Target, a carboxymuconolactone decarboxylase-like domain-containing protein from unclassified Candidatus Rokubacteria: MDDQIWFEVAYVAGITNGLNAVADGLRLPLDFSPCSRQALALLVDEATAAPEVRAVLAEIRDFYAADRPPAVFRYVARDPGFLRDYWTATREAFADRKLDRLTKEVLALAASLTARSDYGVDLHLREARRLGLTDAGLTEAIEVVQCFNTVTKIAEALQLQPDFDPRAAGRPGPA

Starting design, a 63-residue minibinder: SKEEDLKEIFDDLVKSLKDLEEVFISLSDGNPEKIEKIEKIFEKIFKIFSKLFKFMAKNYLKN

Modelled complex:
């Protein structure tokens, strides 16, 4: 595995694990699935936020192509400095470099499945699907997590398996 | 209690990040440049979340 790819995997996994621990621990509502969670903390309302916070939340909303910023960002927006720092780190971690955004969302999904994070699975599955993850790609990612239970093996499978393509049409299933 | 719930979130986060860092260090094959780069990545991540937990602690203690 290329060293730069390895460092990108570590950054995505670390950012994802940290955010998921906070979001699930505070029982933040799922962003893209029906949810009955009762959040333990107040979420900032984008419409009434101070202008500098609202500007950052608008960037985040556009990044996720969503009607509102994901709940975890609305929580951290309670501290404008942390919101800027965390958003900068997230944008950097998920930027197209050696690994593209879709691959990084699949890695974050794998990290979320490994940690059994409901918040992370909801967010990163939706993002991976929006960016082109196929049913076959999802099945393969789940199988790798089940067999190896590590995000590093997902990264390896994405780079080394000739028939794994998260954007490709589904492969034929067994009879 | 609220204080115990917050501490549990802190402990779970710290453990998750430390466990993950150890995995990446163990897979660096003892290469000191790779290990240093991994340590710097996780130091940056810990700094980000340390700021968050300082904020949470301040607001919890003020109430």
């Amino acid at each position: 595995m290329d060293d730069q790819i390895w460092f990108e995997v570590a950054y995505v996994a670390g950012i994802t694990n940290g955010l998921n621990a906070v979001a699930d621990g505070l029982r933040l509502p799922l962003d893209f699935s029906p949810c009955s969670r009762q959040a333990l903390a107040l979420l900032v309302d984008e419409a009434t936020a101070a202008p500098e916070v609202r500007a950052v939340l608008a960037e985040i909303r556009d990044f996720y192509a969503a009607d509102r910023p994901p709940a975890v960002f609305r929580y951290v927006a309670r501290d404008p400095g942390f919101l800027r720092d965390y958003w900068t780190a997230t944008r950097e971690a998920f930027a197209d470099r050696k690994l593209d955004r879709l691959t990084k969302e699949v890695l974050a999904l794998a990290a979320s499945l490994t940690a059994r994070s409901d918040y992370g699975v909801d967010l990163h599955l939706r993002e991976a699907r929006r960016l082109g993850l196929t049913d076959a790609g999802l099945t393969e990612a789940i199988e790798v997590v089940q067999c190896f239970n590590t995000v590093t093996k997902i990264a390896e499978a994405l780079q080394l398996q000739p028939d794994f393509d998260p954007r490709a049409a589904g492969r034929p299933g067994p009879a | 209690s609220k204080e115990e719930d917050l501490k549990e979130i802190f402990d779970d986060l710290v453990k998750s990040l430390k466990d993950l860092e150890e995995v990446f260090i163990s897979l660096s094959d003892g290469n000191p440049e790779k290990i240093e780069k991994i340590e710097k990545i996780f130091e940056k991540i810990f700094k980000i979340f340390s700021k968050l937990f300082k904020f949470m602690a301040k607001n919890y203690l003020k109430n």

The site is largely helical. One stretch of the target, from Asp3 to Leu26, presents aromatic rings at Trp6, Phe7 and Tyr11, followed by a surface rich in glycine and alanine. A second stretch, from Val72 to Glu92, mixes hydrophobic and charged side chains. The binder's first helix lies along the first stretch, while its second helix touches both. All structures and binding effects here come from computation, and none is measured. Each design is compared with the incumbent, the best design so far.

The first design swaps Ile41 to Met and Phe55 to Gln, both in the binder's second helix. The predicted effect on binding, judged against the starting design, is a reduction. Ile41 rests against the target's Phe7 and Tyr11, and Phe55 against its loop residues Arg78 and Asp79. The variant cannot be placed reliably, but a flexible chain and a polar amide may cover these surfaces less well.

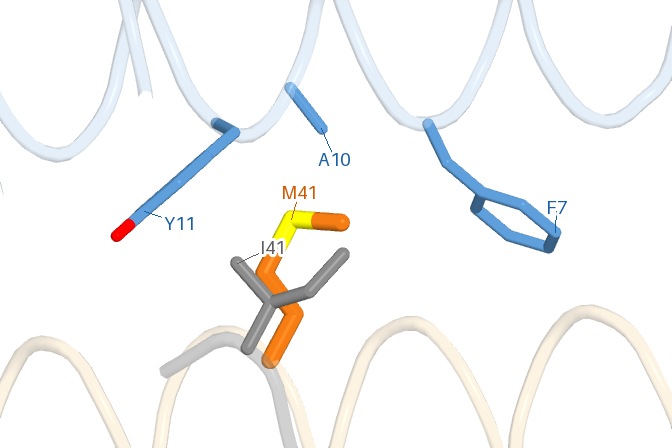
Ile41 to Met is shown near the target's Phe7, Ala10 and Tyr11, with the old side chain gray, the new one orange and target residues blue. Each close-up shows one of several predicted models, with close polar atoms joined by dashes; only those that persist from model to model count as bonds in the text.

Next come Ser26 to Gln and Leu52 to Trp, which our model suggests enhance recognition of the target. Binder position 26 makes no lasting contact in either form. At position 52, leucine reaches the target's Val22 and Val76, whereas tryptophan also reaches Val72, Tyr75, Phe82 and Tyr86. The broad indole plausibly fills this hydrophobic pocket better, although neither swap is tested alone. Nearby contacts shift, and binder Lys44 loses its hydrogen bond to target Tyr11. Both swaps carry forward into the new incumbent.

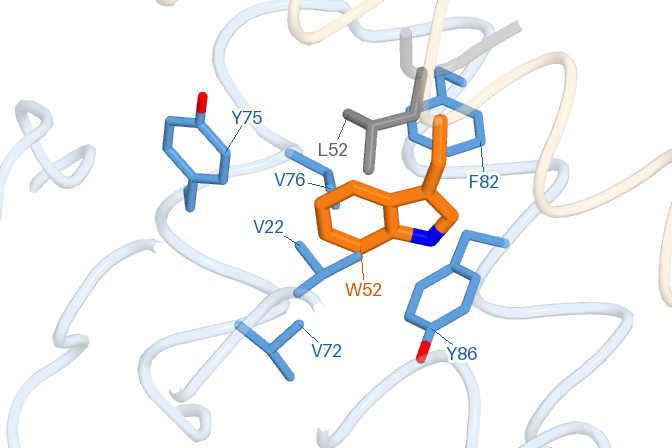
Leu52 to Trp is shown among the target's Val22, Val72, Tyr75, Val76, Phe82 and Tyr86.

With Phe24 to Leu and Lys34 to Leu, the modelled grip on the target loosens sharply. In the incumbent, Phe24 on the first helix covers the target's Trp6, Val9 and Ala10, while Lys34 on the second forms a salt bridge with its Asp3. No dependable binding mode emerges, perhaps because this end of the interface gives up a ring and a charge pair together.

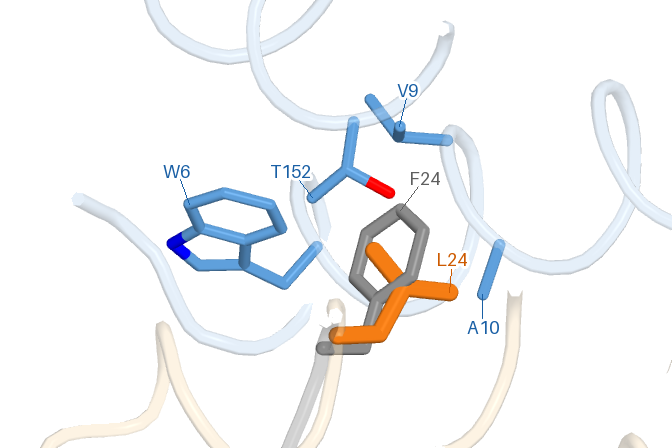
Phe24 to Leu appears beside the target's Trp6, Val9, Ala10 and Thr152.

Pairing Phe24 to Leu with Ile45 to Leu gives a large reduction in predicted binding. Ile45, midway along the second helix, sits against the target's Tyr11 and Gly14. Leucine has the same volume but branches differently, which could matter so close to the target's backbone. The variant's placement is uncertain, however, and the change at Phe24 might suffice to explain the loss.

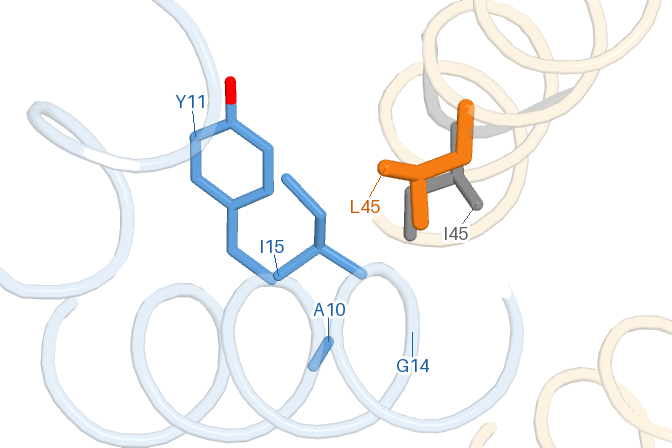
Ile45 to Leu is drawn with the target's Ala10, Tyr11, Gly14 and Ile15.

Our model suggests that Leu13 to Lys with Leu27 to Trp, both in the first helix, greatly hinders recognition. Leu13 lies over the target's Gly18 and Ala21, and Leu27 meets its Trp6. The new contacts cannot be read with confidence. Glycine and alanine offer no countercharge, so burying a lysine there is probably costly, and tryptophan may add crowding.

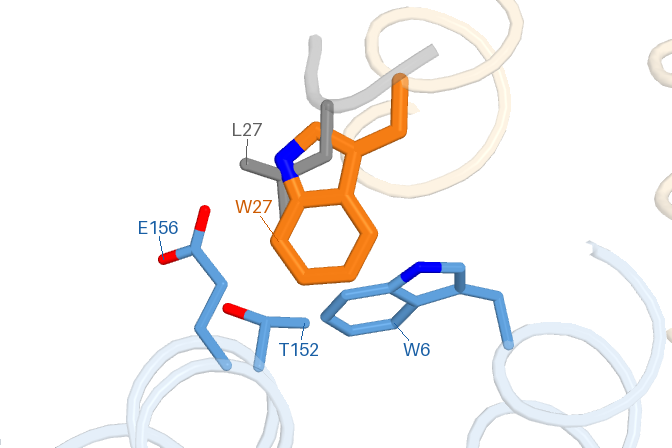
Leu27 to Trp is shown near the target's Trp6, Thr152 and Glu156.

When the swaps are Phe24 to Trp and Trp52 to Ser, the computed grip becomes far looser. The model finds no convincing way to seat this binder. Serine is presumably too small and polar to replace the indole between the target's Val22 and Phe82, while a larger ring at binder position 24 may fit poorly beside target Trp6.

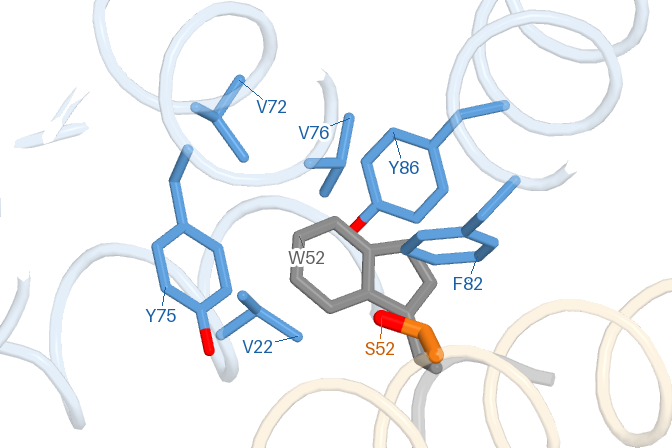
Trp52 to Ser appears among the target's Val22, Val72, Tyr75, Val76, Phe82 and Tyr86.

The expected effect of Leu27 to Gly and Lys37 to Met, judged against the incumbent, is a large reduction in binding. The original residues lean on the target's Trp6 and Phe7, respectively, and the variant has no trustworthy bound arrangement. Glycine removes a side chain and tends to destabilize helices, which is a reasonable explanation, though methionine may contribute.

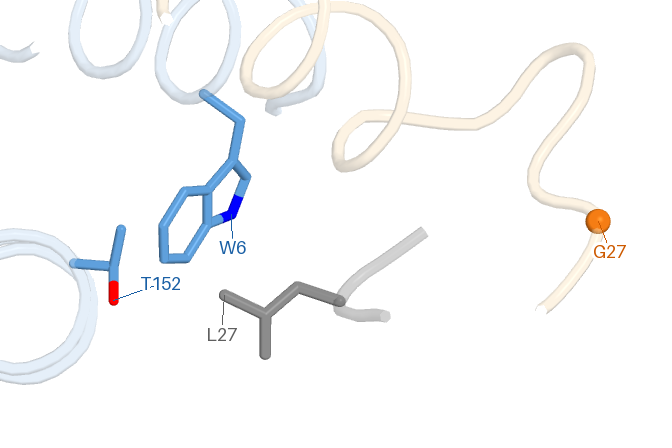
Leu27 to Gly is shown by the target's Trp6 and Thr152, with the variant laid onto the earlier design's pose.

For Ile45 to Asn with Phe55 to Tyr, our model suggests much poorer recognition. In the incumbent, Ile45 meets the target's Tyr11 and Gly14, and Phe55 lies against its Tyr75, Val76, Arg78, Asp79 and Phe82. The variant's contacts are unresolved. Tyrosine keeps the ring, whereas asparagine puts an amide where a hydrocarbon was packed and may leave it without hydrogen-bond partners.

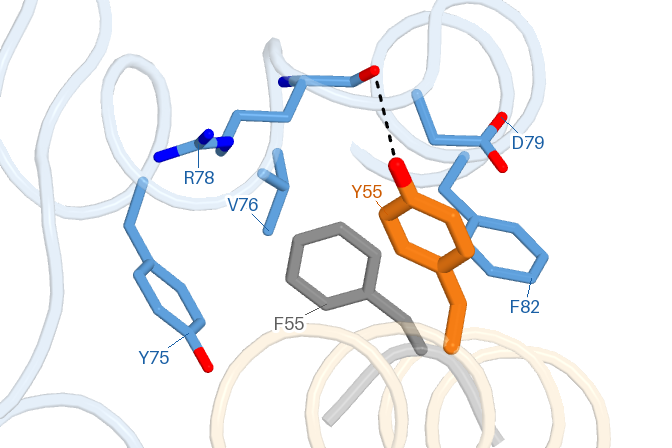
Phe55 to Tyr is drawn with the target's Tyr75, Val76, Arg78, Asp79 and Phe82.

With Phe55 to Tyr and Tyr60 to Glu, the predicted grip tightens. Tyr55 keeps the ring's contacts and adds a hydrogen bond to the backbone of target Tyr75. Binder position 60 leaves the target's Leu26 and Leu40 to touch and hydrogen-bond with that same Tyr75, which binder Met56 now also contacts. These polar bonds plausibly explain the gain, though the credit cannot be divided. Since Tyr55 is accommodated here, Asn45 looks the likelier cause of the previous loss. This design becomes the incumbent, retaining Gln26 and Trp52.

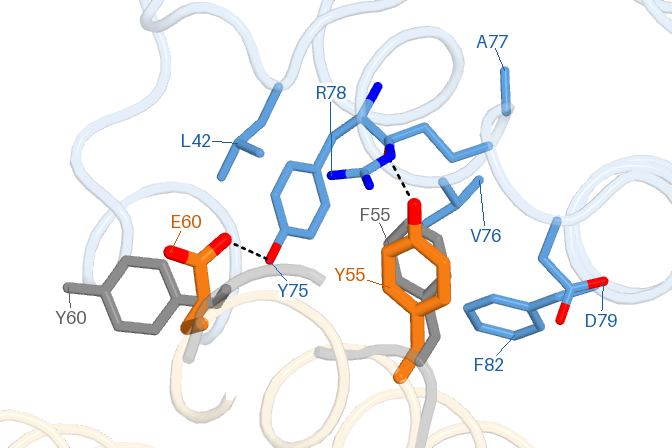
Phe55 to Tyr and Tyr60 to Glu are shown with target residues including Leu42, Tyr75, Arg78, Asp79 and Phe82.

The computed effect of Ile45 to Val and Met56 to Arg is a steep reduction in binding. Valine retains the target's Tyr11 and Gly14 as neighbors and adds Ile15. Arginine, by contrast, gives up methionine's packing against the target's Val22, Leu26 and Tyr75 and brings a positive charge near its Arg78. Lost packing and repulsion at position 56 seem the more probable cause.

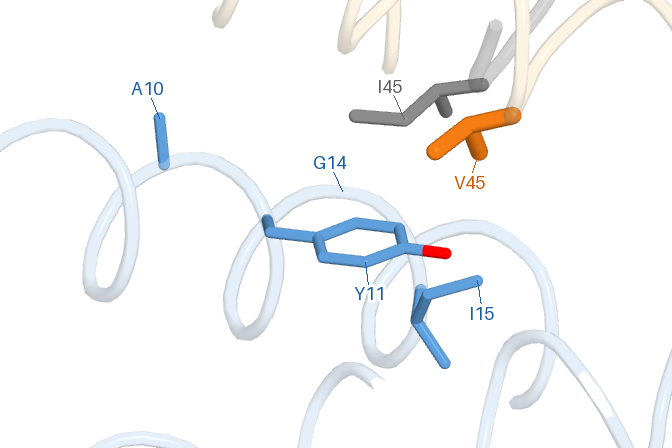
Ile45 to Val appears beside the target's Ala10, Tyr11, Gly14 and Ile15.

Our model suggests that Lys34 to His together with Phe42 to Val severely hinders recognition. No clear docking arrangement results. Histidine is shorter than lysine and mostly uncharged, so it is unlikely to keep the salt bridge to target Asp3. Phe42 only grazes the target's Ala10 and Gly14, but it may help hold the binder's own helices together.

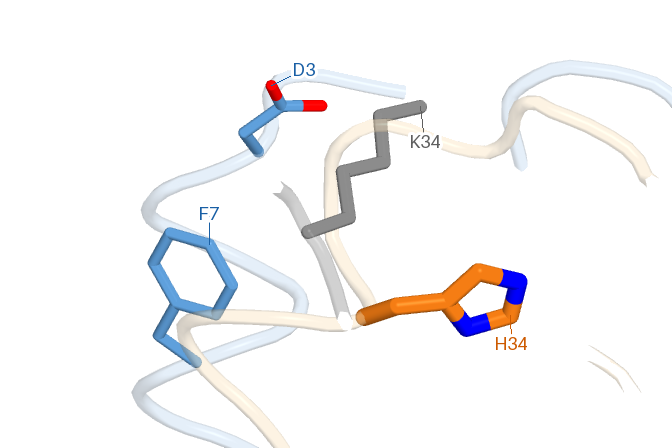
Lys34 to His is shown near the target's Asp3 and Phe7, with the variant superimposed on the earlier design's pose.

The modelled grip of the design carrying Phe24 to Leu and Trp52 to Leu loosens greatly. Its position on the target is uncertain. Leucine is still hydrophobic, but it probably covers less than the rings it replaces, both beside the target's Trp6 and in the pocket lined by its Tyr75, Phe82 and Tyr86.

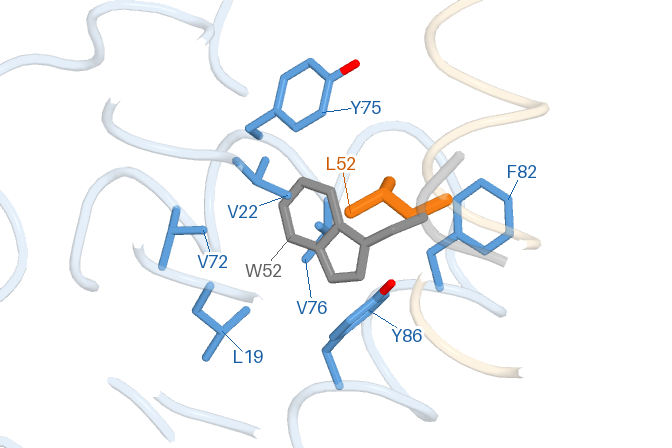
Trp52 to Leu is drawn among target residues including Val22, Tyr75, Val76, Phe82 and Tyr86.

The predicted effect of Leu27 to Phe and Glu60 to Gln on binding is roughly neutral. Phenylalanine rests on target Trp6 just as leucine does. Glutamine gives up the contact with target Tyr75 and hydrogen-bonds to the backbone of target Leu40, so one bond may compensate for the other. Both positions appear to allow some latitude, and the incumbent stays.

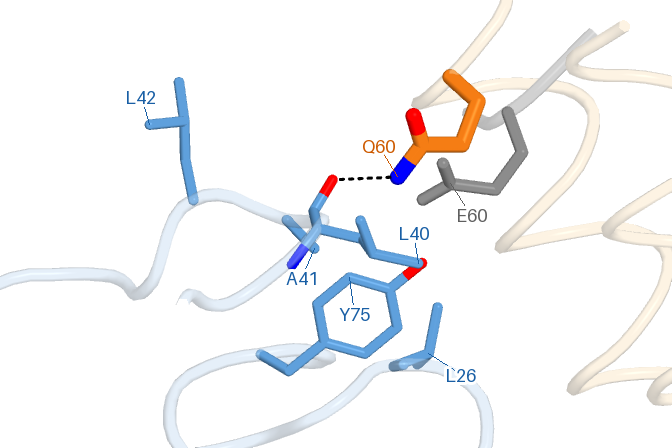
Glu60 to Gln is shown with the target's Leu26, Leu40, Ala41, Leu42 and Tyr75.

According to our model, Trp52 to Phe with Tyr55 to Asp strongly hinders recognition. The smaller ring at position 52 stays in the pocket but no longer reaches target Tyr86. Asp55 loses the backbone hydrogen bond and most of tyrosine's packing, and sits against the target's Asp79, where like charges presumably repel. The salt bridge from binder Lys51 to target Asp85 also disappears.

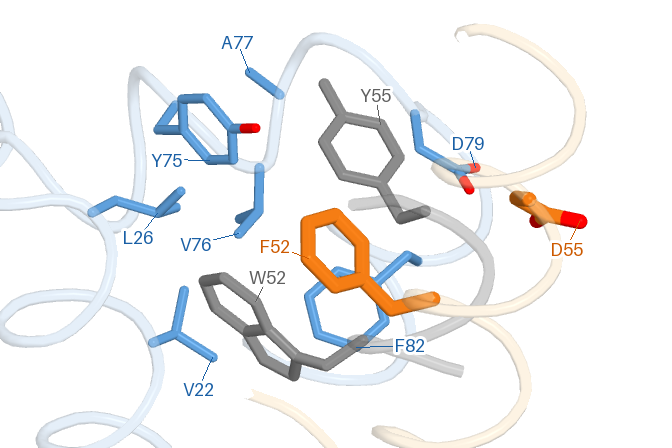
Trp52 to Phe and Tyr55 to Asp appear with target residues including Val22, Tyr75, Val76, Asp79 and Phe82.

With Ser16 to Thr and Phe24 to His, the expected grip is far weaker. The complex is too uncertain to show new contacts. Ser16 hydrogen-bonds to target Asn17, and threonine keeps the hydroxyl but adds a branch that helices favor less. The polar histidine ring may be a poor match for the target's Trp6, Val9 and Ala10.

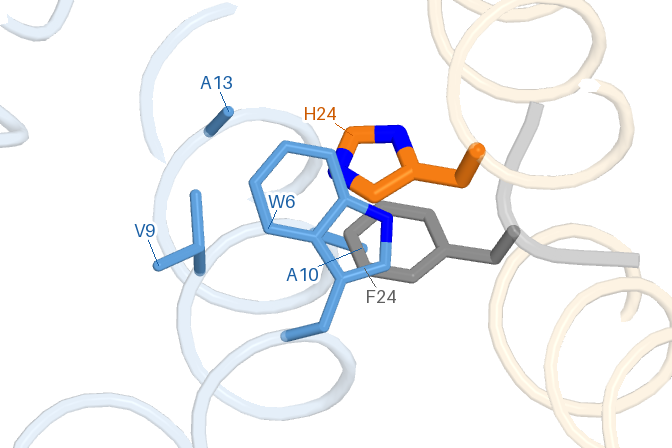
Phe24 to His is drawn beside the target's Trp6, Val9, Ala10 and Ala13.

Judged against the incumbent, Lys34 to Met with Phe42 to Ile brings a large reduction in computed binding. Again the binder finds no reliable seat. Methionine approaches lysine's length but has no charge to offer target Asp3. This fits a role for the salt bridge, although losing the ring at binder position 42 could also be responsible.

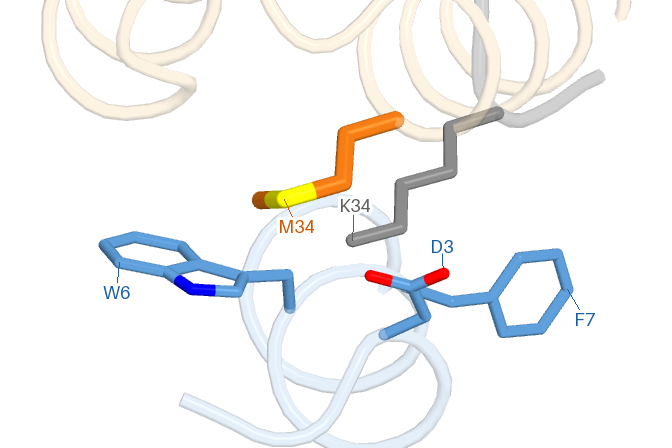
Lys34 to Met is shown near the target's Asp3, Trp6 and Phe7.

Our model suggests that Leu13 to Phe with Glu22 to Asp greatly impairs recognition. Phe13 still covers the target's Gly18 and Ala21, and binder position 22 has no persistent contact either way, so the direct contacts do not explain the result. Elsewhere, binder Leu17, Phe49 and Trp52 lose touch with target Gly14, Ile15 and Tyr86, respectively, while other contacts form. The bulkier ring may be shifting the helices.

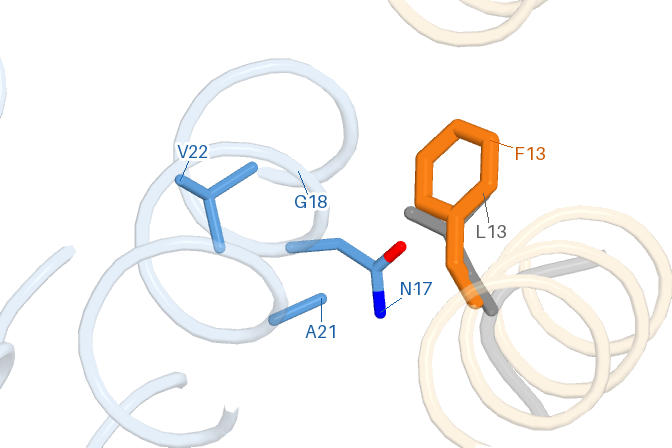
Leu13 to Phe appears beside the target's Asn17, Gly18, Ala21 and Val22.

The best design overall carries Ser26 to Gln, Leu52 to Trp, Phe55 to Tyr and Tyr60 to Glu, and it is predicted to bind far better than the start, with a confidently modelled interface.

Final design: SKEEDLKEIFDDLVKSLKDLEEVFIQLSDGNPEKIEKIEKIFEKIFKIFSKWFKYMAKNELKN

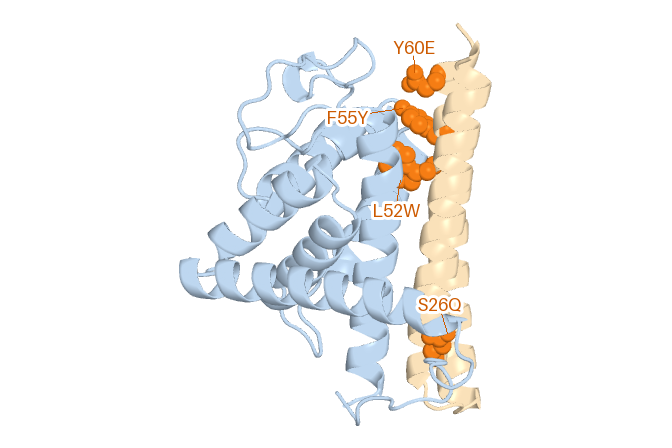
The whole final complex is shown with the target pale blue, the binder pale orange and the side chains that differ from the start as orange spheres.

Against this target, the predictions favor a hydrophobic binder face with aromatic residues toward both ends. At one end, Trp52 fills the pocket formed by the target's Val22, Tyr75, Val76, Phe82 and Tyr86, supported by a ring with a hydroxyl at binder position 55, a nonpolar Met56 and a hydrogen-bonding Glu or Gln at 60. At the other, they favor Phe24 and either Leu or Phe at 27 against target Trp6, with a positive Lys34 facing target Asp3. In between, binder Leu13, Ile41, Ile45 and Phe49 supply close nonpolar packing, while Ser16, Lys44 and Lys51 pair with the target's Asn17, Glu92 and Asp85.

The predictions disfavor like charges beside the target's Arg78 and Asp79, smaller side chains at binder position 52, and charge, polarity or extra bulk over the target's Gly14 and Gly18. Every design that replaces binder Phe24, Lys34 or Ile45 is predicted to bind far worse. Because the swaps come in pairs, these single-position preferences remain inferences, but the predictions favor keeping those side chains as they are.